Designing a nanobody against a Flavobacterium lacus 8-oxo-dGTP diphosphatase

The target is 8-oxo-dGTP diphosphatase from Flavobacterium lacus, a type of enzyme that breaks down an oxidised nucleotide before it can enter DNA.

Target sequence: MLNVTCAIILFQTKILVTQRSESMKLPLKWEFPGGKLEMGESEEACIIREIKEEINLNILPLKKLSNCIHDYGSFQINLIPFVAKHISGEIHLTEHKAYQLLDKKELLSLDWAEADLPIVEEFLKLEL

The binder is a 122-residue nanobody, which starts as: QVQLQESGGGLVQAGGSLRLSCAASGNTSIIKTMGWYRQAPGKEREFVASILSNGYARYADSVKGRFTISRDNAKNTVYLQMNSLKPEDTAVYYCAVRPKGRIPPVEGGYYWGQGTQVTVSS

Predicted complex (target, then binder):
Amino acid sequence: MLNVTCAIILFQTKILVTQRSESMKLPLKWEFPGGKLEMGESEEACIIREIKEEINLNILPLKKLSNCIHDYGSFQINLIPFVAKHISGEIHLTEHKAYQLLDKKELLSLDWAEADLPIVEEFLKLEL
Amino acid sequence: QVQLQESGGGLVQAGGSLRLSCAASGNTSIIKTMGWYRQAPGKEREFVASILSNGYARYADSVKGRFTISRDNAKNTVYLQMNSLKPEDTAVYYCAVRPKGRIPPVEGGYYWGQGTQVTVSS
């Protein structure tokens, strides 16, 4: 089972969401950005590193949400979601096809990767 | 669907230098990070260095200042220049590729080379 962090990144009142590229598994699905936890790395260090690498943003993790295990058949992932605040940097995507900055109520309109749906649902219930 | 071929290992005296190379082939468009890990006898594999396509590099503390990683994106090749080698640097050095995407296309999350031996004699 792979441990994978992801971030719900807050830009004031908007949420940053990203679209998987055509060359990735689950092409063109929407997801919260993140990446695989490396050996010896804390979950918070992982998500900070991944967002800097993938989007060129500096973030501050604010709150960890519930882990979500998703079964892809041949292997499982453990998604480790954080709500995080944008601190600095300008959006520059290095692997995703596109991004959007959405209001909370717009999130369910996206074609989400299946693994992210429980995370979206939990986030929608939060009072921040 | 990424294959890795390492070269440049060998025997060297302490204080010497070696340069490792690793060429990637196959579906190279999915490559995010290229790097090096090493494994000494009886020890677990450990991180040495990695580099993004934009040149941003990371190093283990034990090799900072002595090792330099570089990458030729046109050739999909990563290099490790190892200077001021010490006997404790003796290990099998493995090339590693981390693919793009939060959800990796391969179990374990990395593509690995076969390894190349580096032996540093005192």

The site on the target is rich in acidic residues, including Glu31, Glu38, Glu50, Glu53, Glu54, Glu95 and Asp116. It also holds the basic Arg20, Lys36 and Arg49, and hydrophobic or aromatic residues such as Val4, Tyr72, Phe75, Ile77 and Leu79. Numbering runs sequentially along each chain and follows no antibody scheme. All structures and changes in binding here are computed, not measured.

Each variant is built on the current lead and compared with it, beginning with the starting design.

Suppose we introduce I30V, L52P, I103R and G109N into the binder. What happens to binding?

Result: Predicted binding falls sharply. In the current lead, the binder's Leu52 rests against target Glu53 and its Ile103 against target Arg20 and Tyr72, while its Ile30 and Gly109 only graze the surface. The variant cannot be placed reliably, so no contacts tell us which mutation matters.

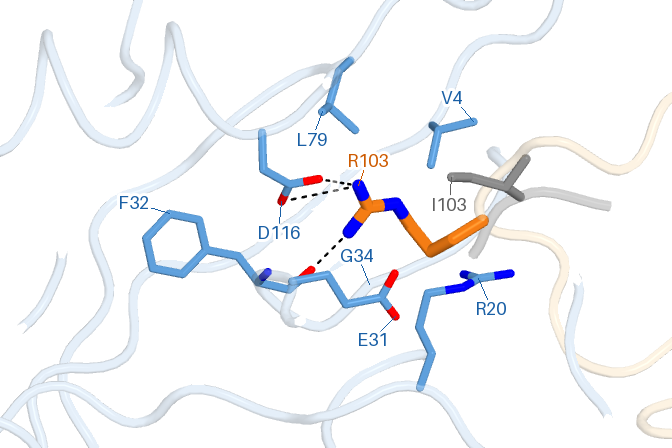
I103R, with the old side chain in gray, the new one in orange and target residues, including Arg20, Glu31 and Asp116, in blue. Only one of the repeated predictions is pictured each time, with dashes for its possible hydrogen bonds; only those that persist from model to model count as bonds in the text.

Are I103Y and P104V, both in CDR3, worth making?

Result: Probably not; binding is predicted to fall. They replace the isoleucine lying against target Arg20 and Tyr72 and the proline against target Leu2. Added bulk or lost rigidity might unsettle the loop, but there is no dependable model of the new complex to confirm either.

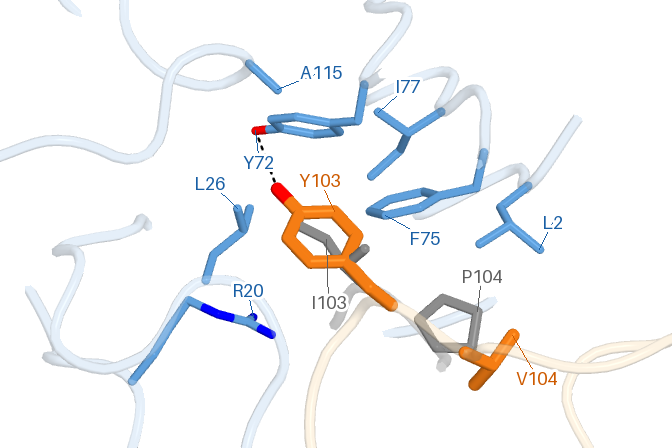
I103Y and P104V, with target Leu2, Arg20, Tyr72 and Phe75.

Does L52A, in CDR2, make a better binder, a worse one or an equivalent one?

Result: A far better binder is predicted, and this variant becomes the current lead. Alanine still touches target Glu53, and the binder's Asn54 gains hydrogen bonds to the backbone of target Lys52 and Glu53. Binder Lys32 loses its salt bridge to target Glu53 but settles against Glu54. The smaller side chain probably lets CDR2 sit closer to this helix.

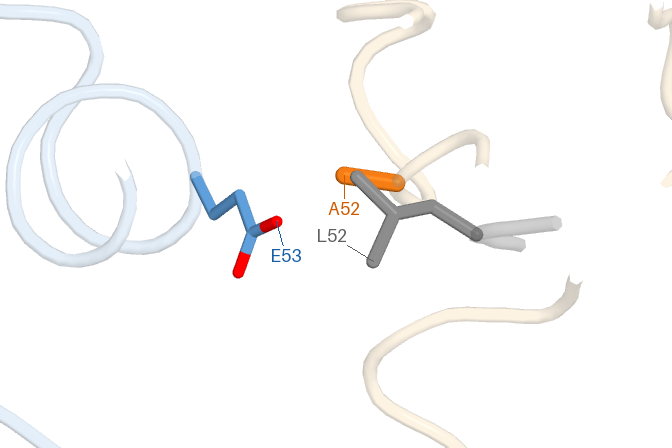
L52A, with target Glu53.

How does G101H, in CDR3, affect the thermodynamic favourability of binding?

Result: It is predicted to drop steeply. Histidine keeps the glycine's backbone hydrogen bond to target Glu95, adds one to Ser21 and presses against the target's Arg20, Met24 and His96. Meanwhile, binder Arg98 loses a salt bridge to target Glu53. A bulky residue here may displace the loop, costing more than its new contacts repay.

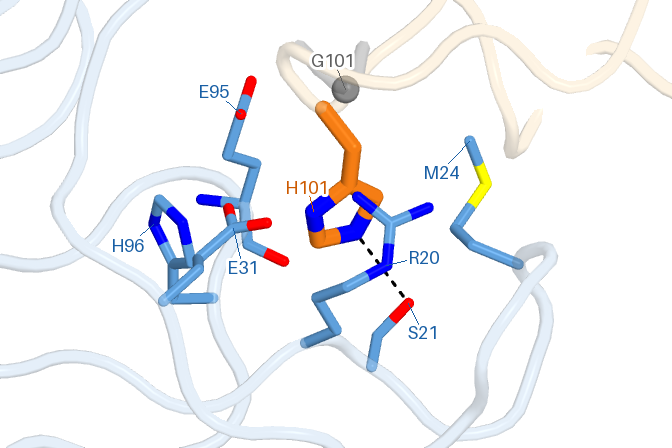
G101H, with target Arg20, Ser21, Met24, Glu95 and His96.

What happens to binding if we introduce A52I and Y110R?

Result: A large decrease is predicted. Binder Tyr110 only brushes target Lys36 and Glu38; arginine forms a salt bridge with that glutamate but brings positive charge near the lysine. Binder Ile52 still meets target Glu53, yet the hydrogen bonds from binder Asn54 vanish. This resembles the leucine arrangement and suggests crowding at position 52, though the mutations are not separated.

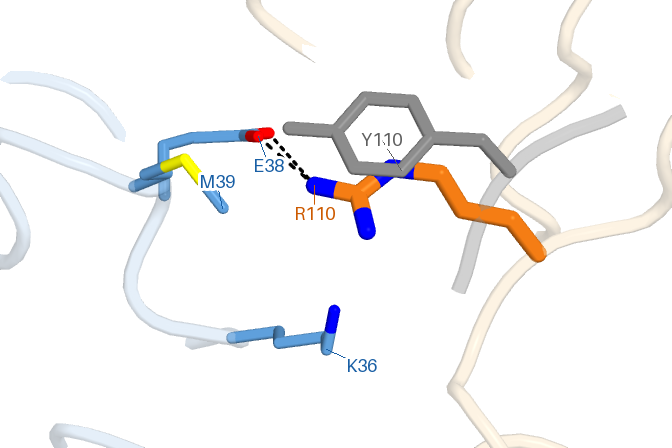
Y110R, with target Lys36, Glu38 and Met39.

Is it worth making I103E and P104T?

Result: Probably, yes. A gain in binding is predicted, and both mutations join L52A in the current lead. Binder Ile103 offers only nonpolar contact with target Tyr72 and Phe75. Glutamate forms a salt bridge with target Arg20, hydrogen-bonds to Tyr72 and lies against Ile77, which may outweigh its nearness to the target's Glu31. Binder Thr104 gives up the proline's contact with target Leu2, while binder Pro105 now meets target Phe75.

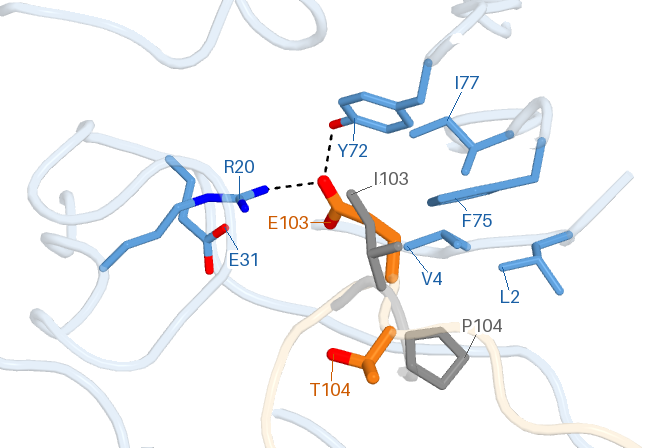
I103E and P104T, with target Leu2, Arg20, Glu31, Tyr72 and Ile77.

Evaluate K100I, in CDR3: better, worse or equivalent?

Result: Predicted binding is about equivalent, and the current lead stays. Lysine and isoleucine both lean on target Glu95. The lysine makes no salt bridge there, which may be why its charge is dispensable.

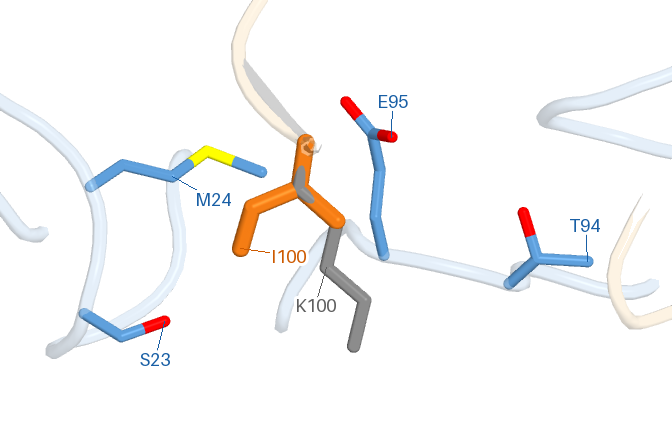
K100I, with target Ser23, Met24, Thr94 and Glu95.

What does N54R do to the favourability of binding?

Result: Computed favourability goes far down. Arginine reaches along target Asn56, His92 and Thr94, but gives up the asparagine's hydrogen bonds to the backbone of target Lys52 and Glu53. A short polar side chain seems better matched to that helix end.

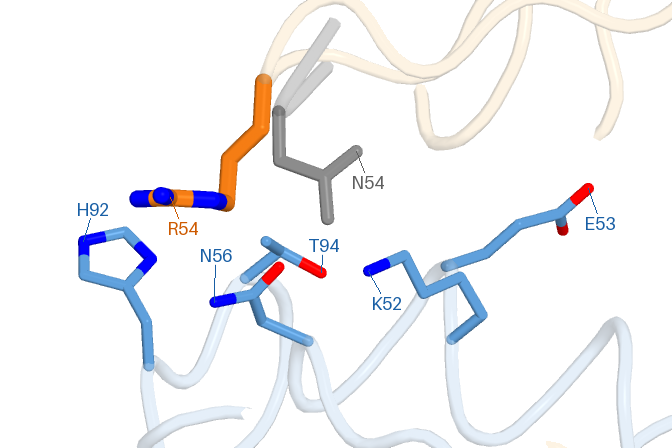
N54R, with target Lys52, Glu53, Asn56, His92 and Thr94.

Suppose we introduce T33S, in CDR1, with E103I. How does binding respond?

Result: It is predicted to decrease. Isoleucine touches target Tyr72 and Phe75 but cannot keep the glutamate's salt bridge to Arg20 or hydrogen bond to Tyr72. Serine loses only the threonine's faint contact with target Glu53, so position 103 is the likelier cause.

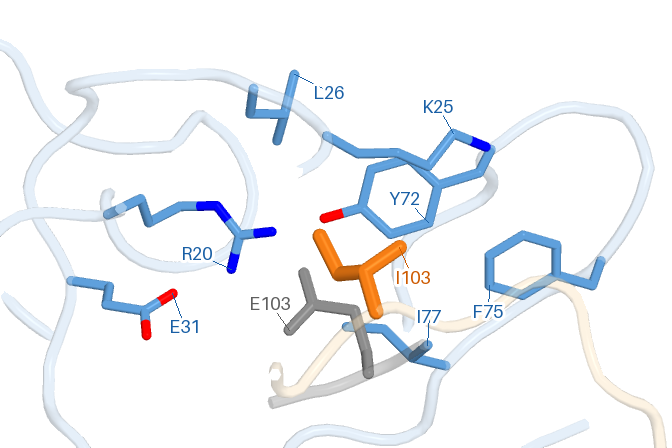
E103I, with target Arg20, Tyr72, Phe75 and Ile77.

Would R58E, R98D, R102K and T104E be worthwhile together?

Result: Probably not; binding is predicted to fall a long way. Binder Arg98 forms salt bridges with target Glu38, Glu50 and Glu53, whereas aspartate pairs with target Lys36 and faces the like charge of Glu50. Binder Glu58 similarly pairs with target Arg49 but sits near Glu38 and Glu41. Binder Lys102 keeps the arginine's salt bridges, and binder Glu104 gains one to target Arg20. The charge reversals beside acidic residues are thus the likeliest culprits.

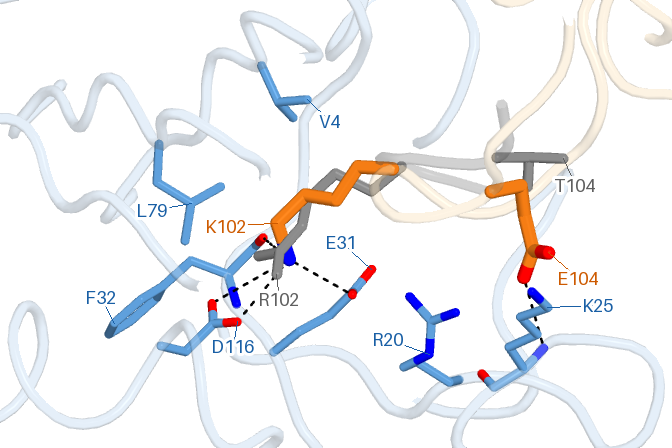
R102K and T104E, with target Arg20, Lys25, Glu31 and Asp116.

Is a binder carrying R98K, E103I, P105G and Y110S better, worse or equivalent?

Result: Worse, by prediction. Lysine preserves the salt bridges of binder Arg98, but the other mutations each remove something. Isoleucine lacks the polar bonds to target Arg20 and Tyr72, glycine scarcely reaches target Phe75, and serine drops the tyrosine's hydrogen bond to target Glu38. We cannot apportion the loss.

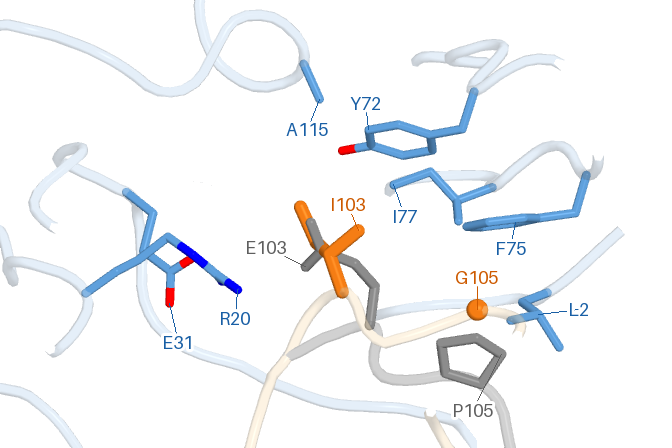
E103I and P105G, with target Arg20, Tyr72, Phe75 and Ile77.

How is the favourability of binding affected by E103H alone?

Result: It is expected to go down. Histidine hydrogen-bonds to target Arg20 and Tyr72 and keeps contact with Ile77, but the salt bridge is gone. With no other mutation involved, this is good reason to infer that negative charge beside target Arg20 matters.

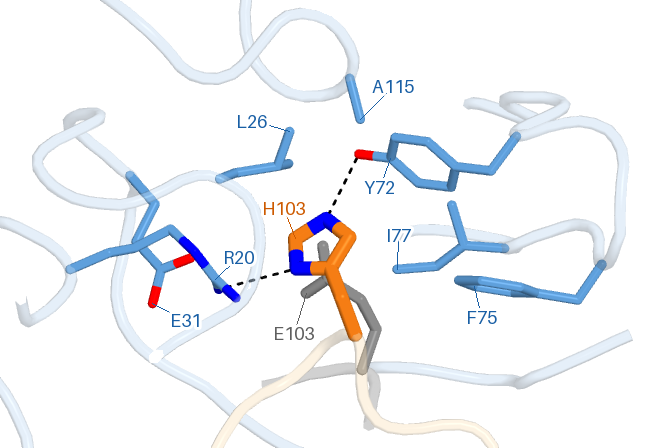
E103H, with target Arg20, Leu26, Tyr72 and Ile77.

If we introduce G109L, late in CDR3, what happens to binding?

Result: Predicted binding stays roughly put, and the mutation is not kept. Leucine lies against target Lys36, which glycine hardly reaches, while binder Tyr110 loses its hydrogen bond to target Glu38. The gain and loss may cancel.

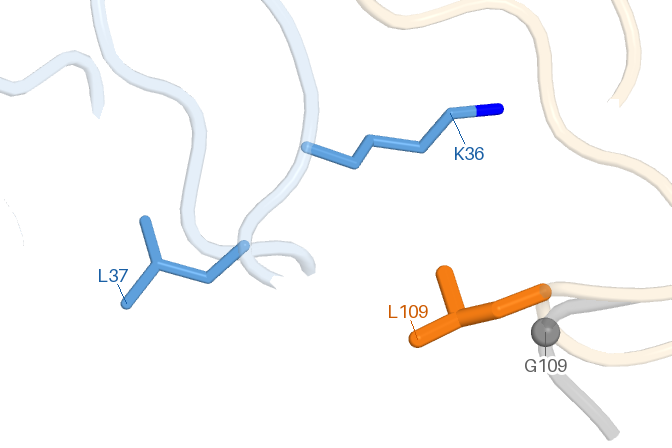
G109L, with target Lys36 and Leu37.

Consider S53R, A57T, K100I and Y110Q. Are they worth it?

Result: Probably, yes. Binding is predicted to improve, and all four pass into the current lead. Where binder Ser53 only skims target Thr94, arginine lies against it and hydrogen-bonds to its backbone. Binder position 57 makes no lasting contact either way, and Ile100 stays against target Glu95. Glutamine loses the tyrosine's hold on target Glu38, but the backbone of binder Gly109 gains a hydrogen bond to target Lys36. The new arginine is a plausible contributor, though no variant isolates it.

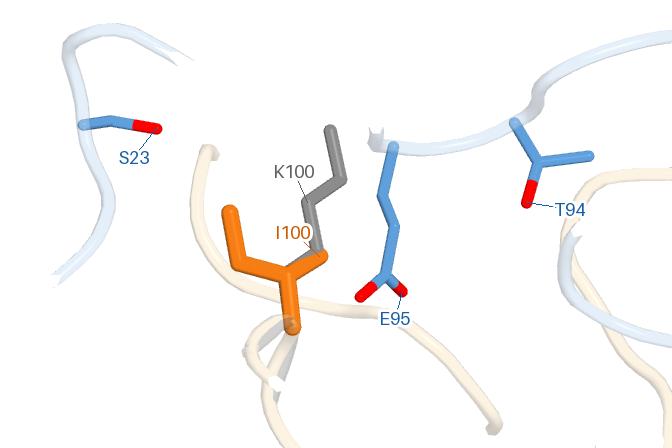
K100I, with target Ser23, Thr94 and Glu95.

How would you rate Y56D, R98F, G101S and P105R: better, worse or equivalent?

Result: Far worse in predicted binding. In the current lead, binder Tyr56 lies on target Lys52 and Glu53, binder Arg98 pairs with the glutamate cluster, binder Gly101 bonds to target Glu95, and binder Pro105 meets target Phe75. Losing the arginine's charge could well hurt, but the variant has no trustworthy bound structure to show the cause.

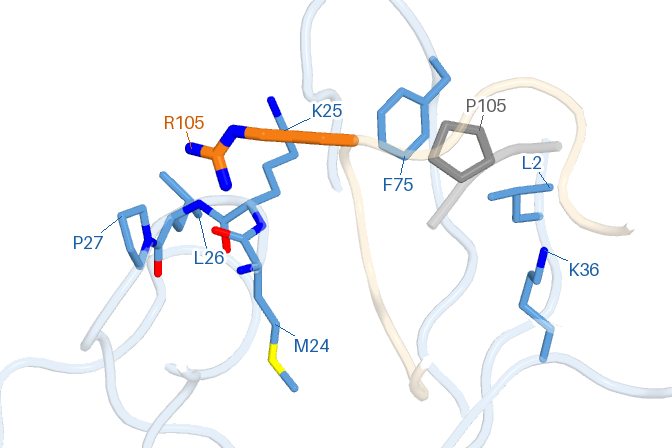
P105R, with the variant laid onto the earlier design's pose, and target Leu2, Lys36 and Phe75.

Does binding become more or less favourable with N54D and R102L?

Result: Much less favourable, the prediction says, and the variant's placement is uncertain. In the current lead, binder Arg102 lies against target Val4 and Leu79, forms salt bridges with Glu31 and Asp116, and hydrogen-bonds to the Phe32 backbone. Leucine could supply only the nonpolar part. Aspartate, in turn, lacks the amide with which binder Asn54 can donate a hydrogen bond to the target's Lys52 backbone. Either loss might be responsible.

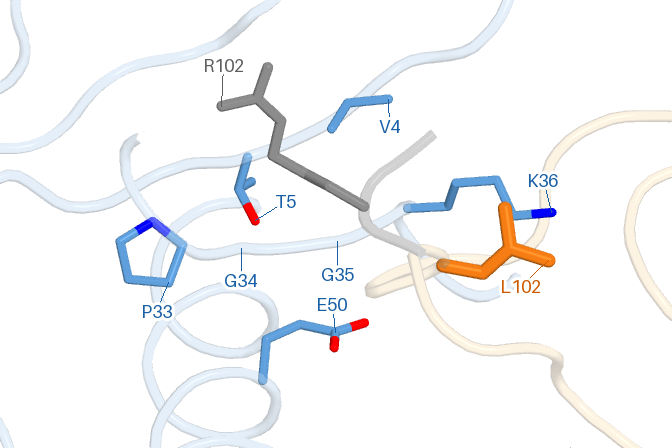
R102L, with the variant laid onto the earlier design's pose, and target Val4, Gly34, Lys36 and Glu50.

Suppose we introduce T33D. What happens to binding?

Result: Predicted binding decreases greatly. Threonine makes only glancing contact with target Glu53, but aspartate puts negative charge near both that residue and target Glu38. Repulsion probably outweighs the hydrogen bond that binder Asn54 gains to the target's Glu53 backbone. Even a marginal position can be sensitive to charge.

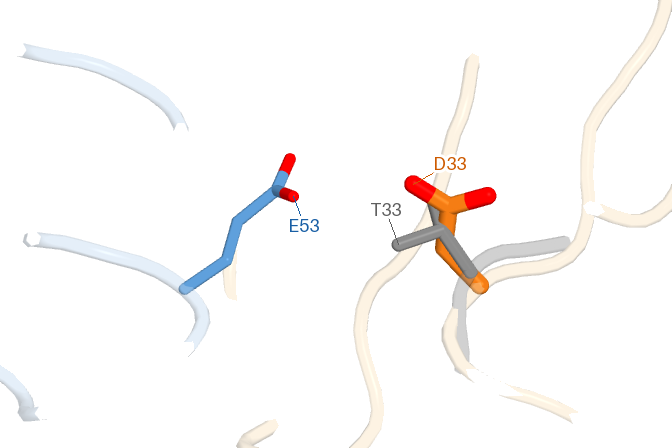
T33D, with target Glu53.

The best design overall carries L52A, S53R, A57T, K100I, E103 in place of isoleucine (I103E), P104T and Y110Q. It is predicted to bind far better than the starting design, and its interface is modelled with confidence.

Final sequence: QVQLQESGGGLVQAGGSLRLSCAASGNTSIIKTMGWYRQAPGKEREFVASIARNGYTRYADSVKGRFTISRDNAKNTVYLQMNSLKPEDTAVYYCAVRPIGRETPVEGGQYWGQGTQVTVSS

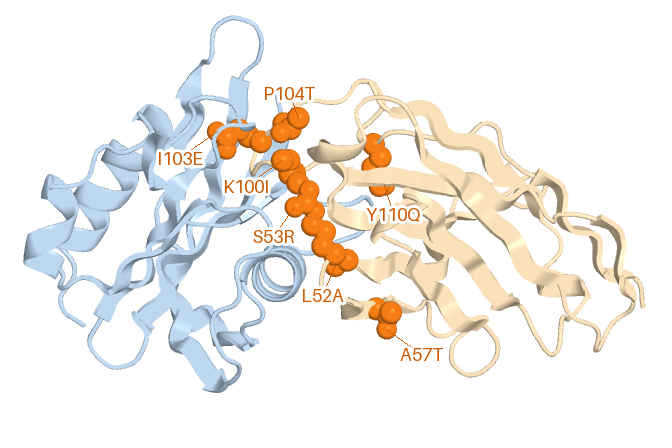
The whole final complex, with the target in pale blue, the binder in pale orange and side chains that differ from the start as orange spheres.

What, then, does this target want from a binder? The predictions favour positive side chains facing its acidic residues: binder Lys32 at target Glu50, Glu54 and Glu95, binder Arg58 and Arg98 around target Glu38, and binder Arg102 at target Glu31 and Asp116. None is mutated alone, so their individual importance is inferred. At binder position 103 they favour glutamate, which pairs with target Arg20 and hydrogen-bonds to Tyr72.

They also favour a close fit, with small residues at binder positions 52 and 101 and asparagine at 54 to bond with the target's backbone. The binder's Arg53, Tyr56 and Pro105 add supporting contacts, while its positions 100 and 109 tolerate a hydrophobic replacement. The predictions argue against bulk at binder positions 52, 54 and 101, against an acid at 33, and probably against removing positive charge from 58, 98 or 102.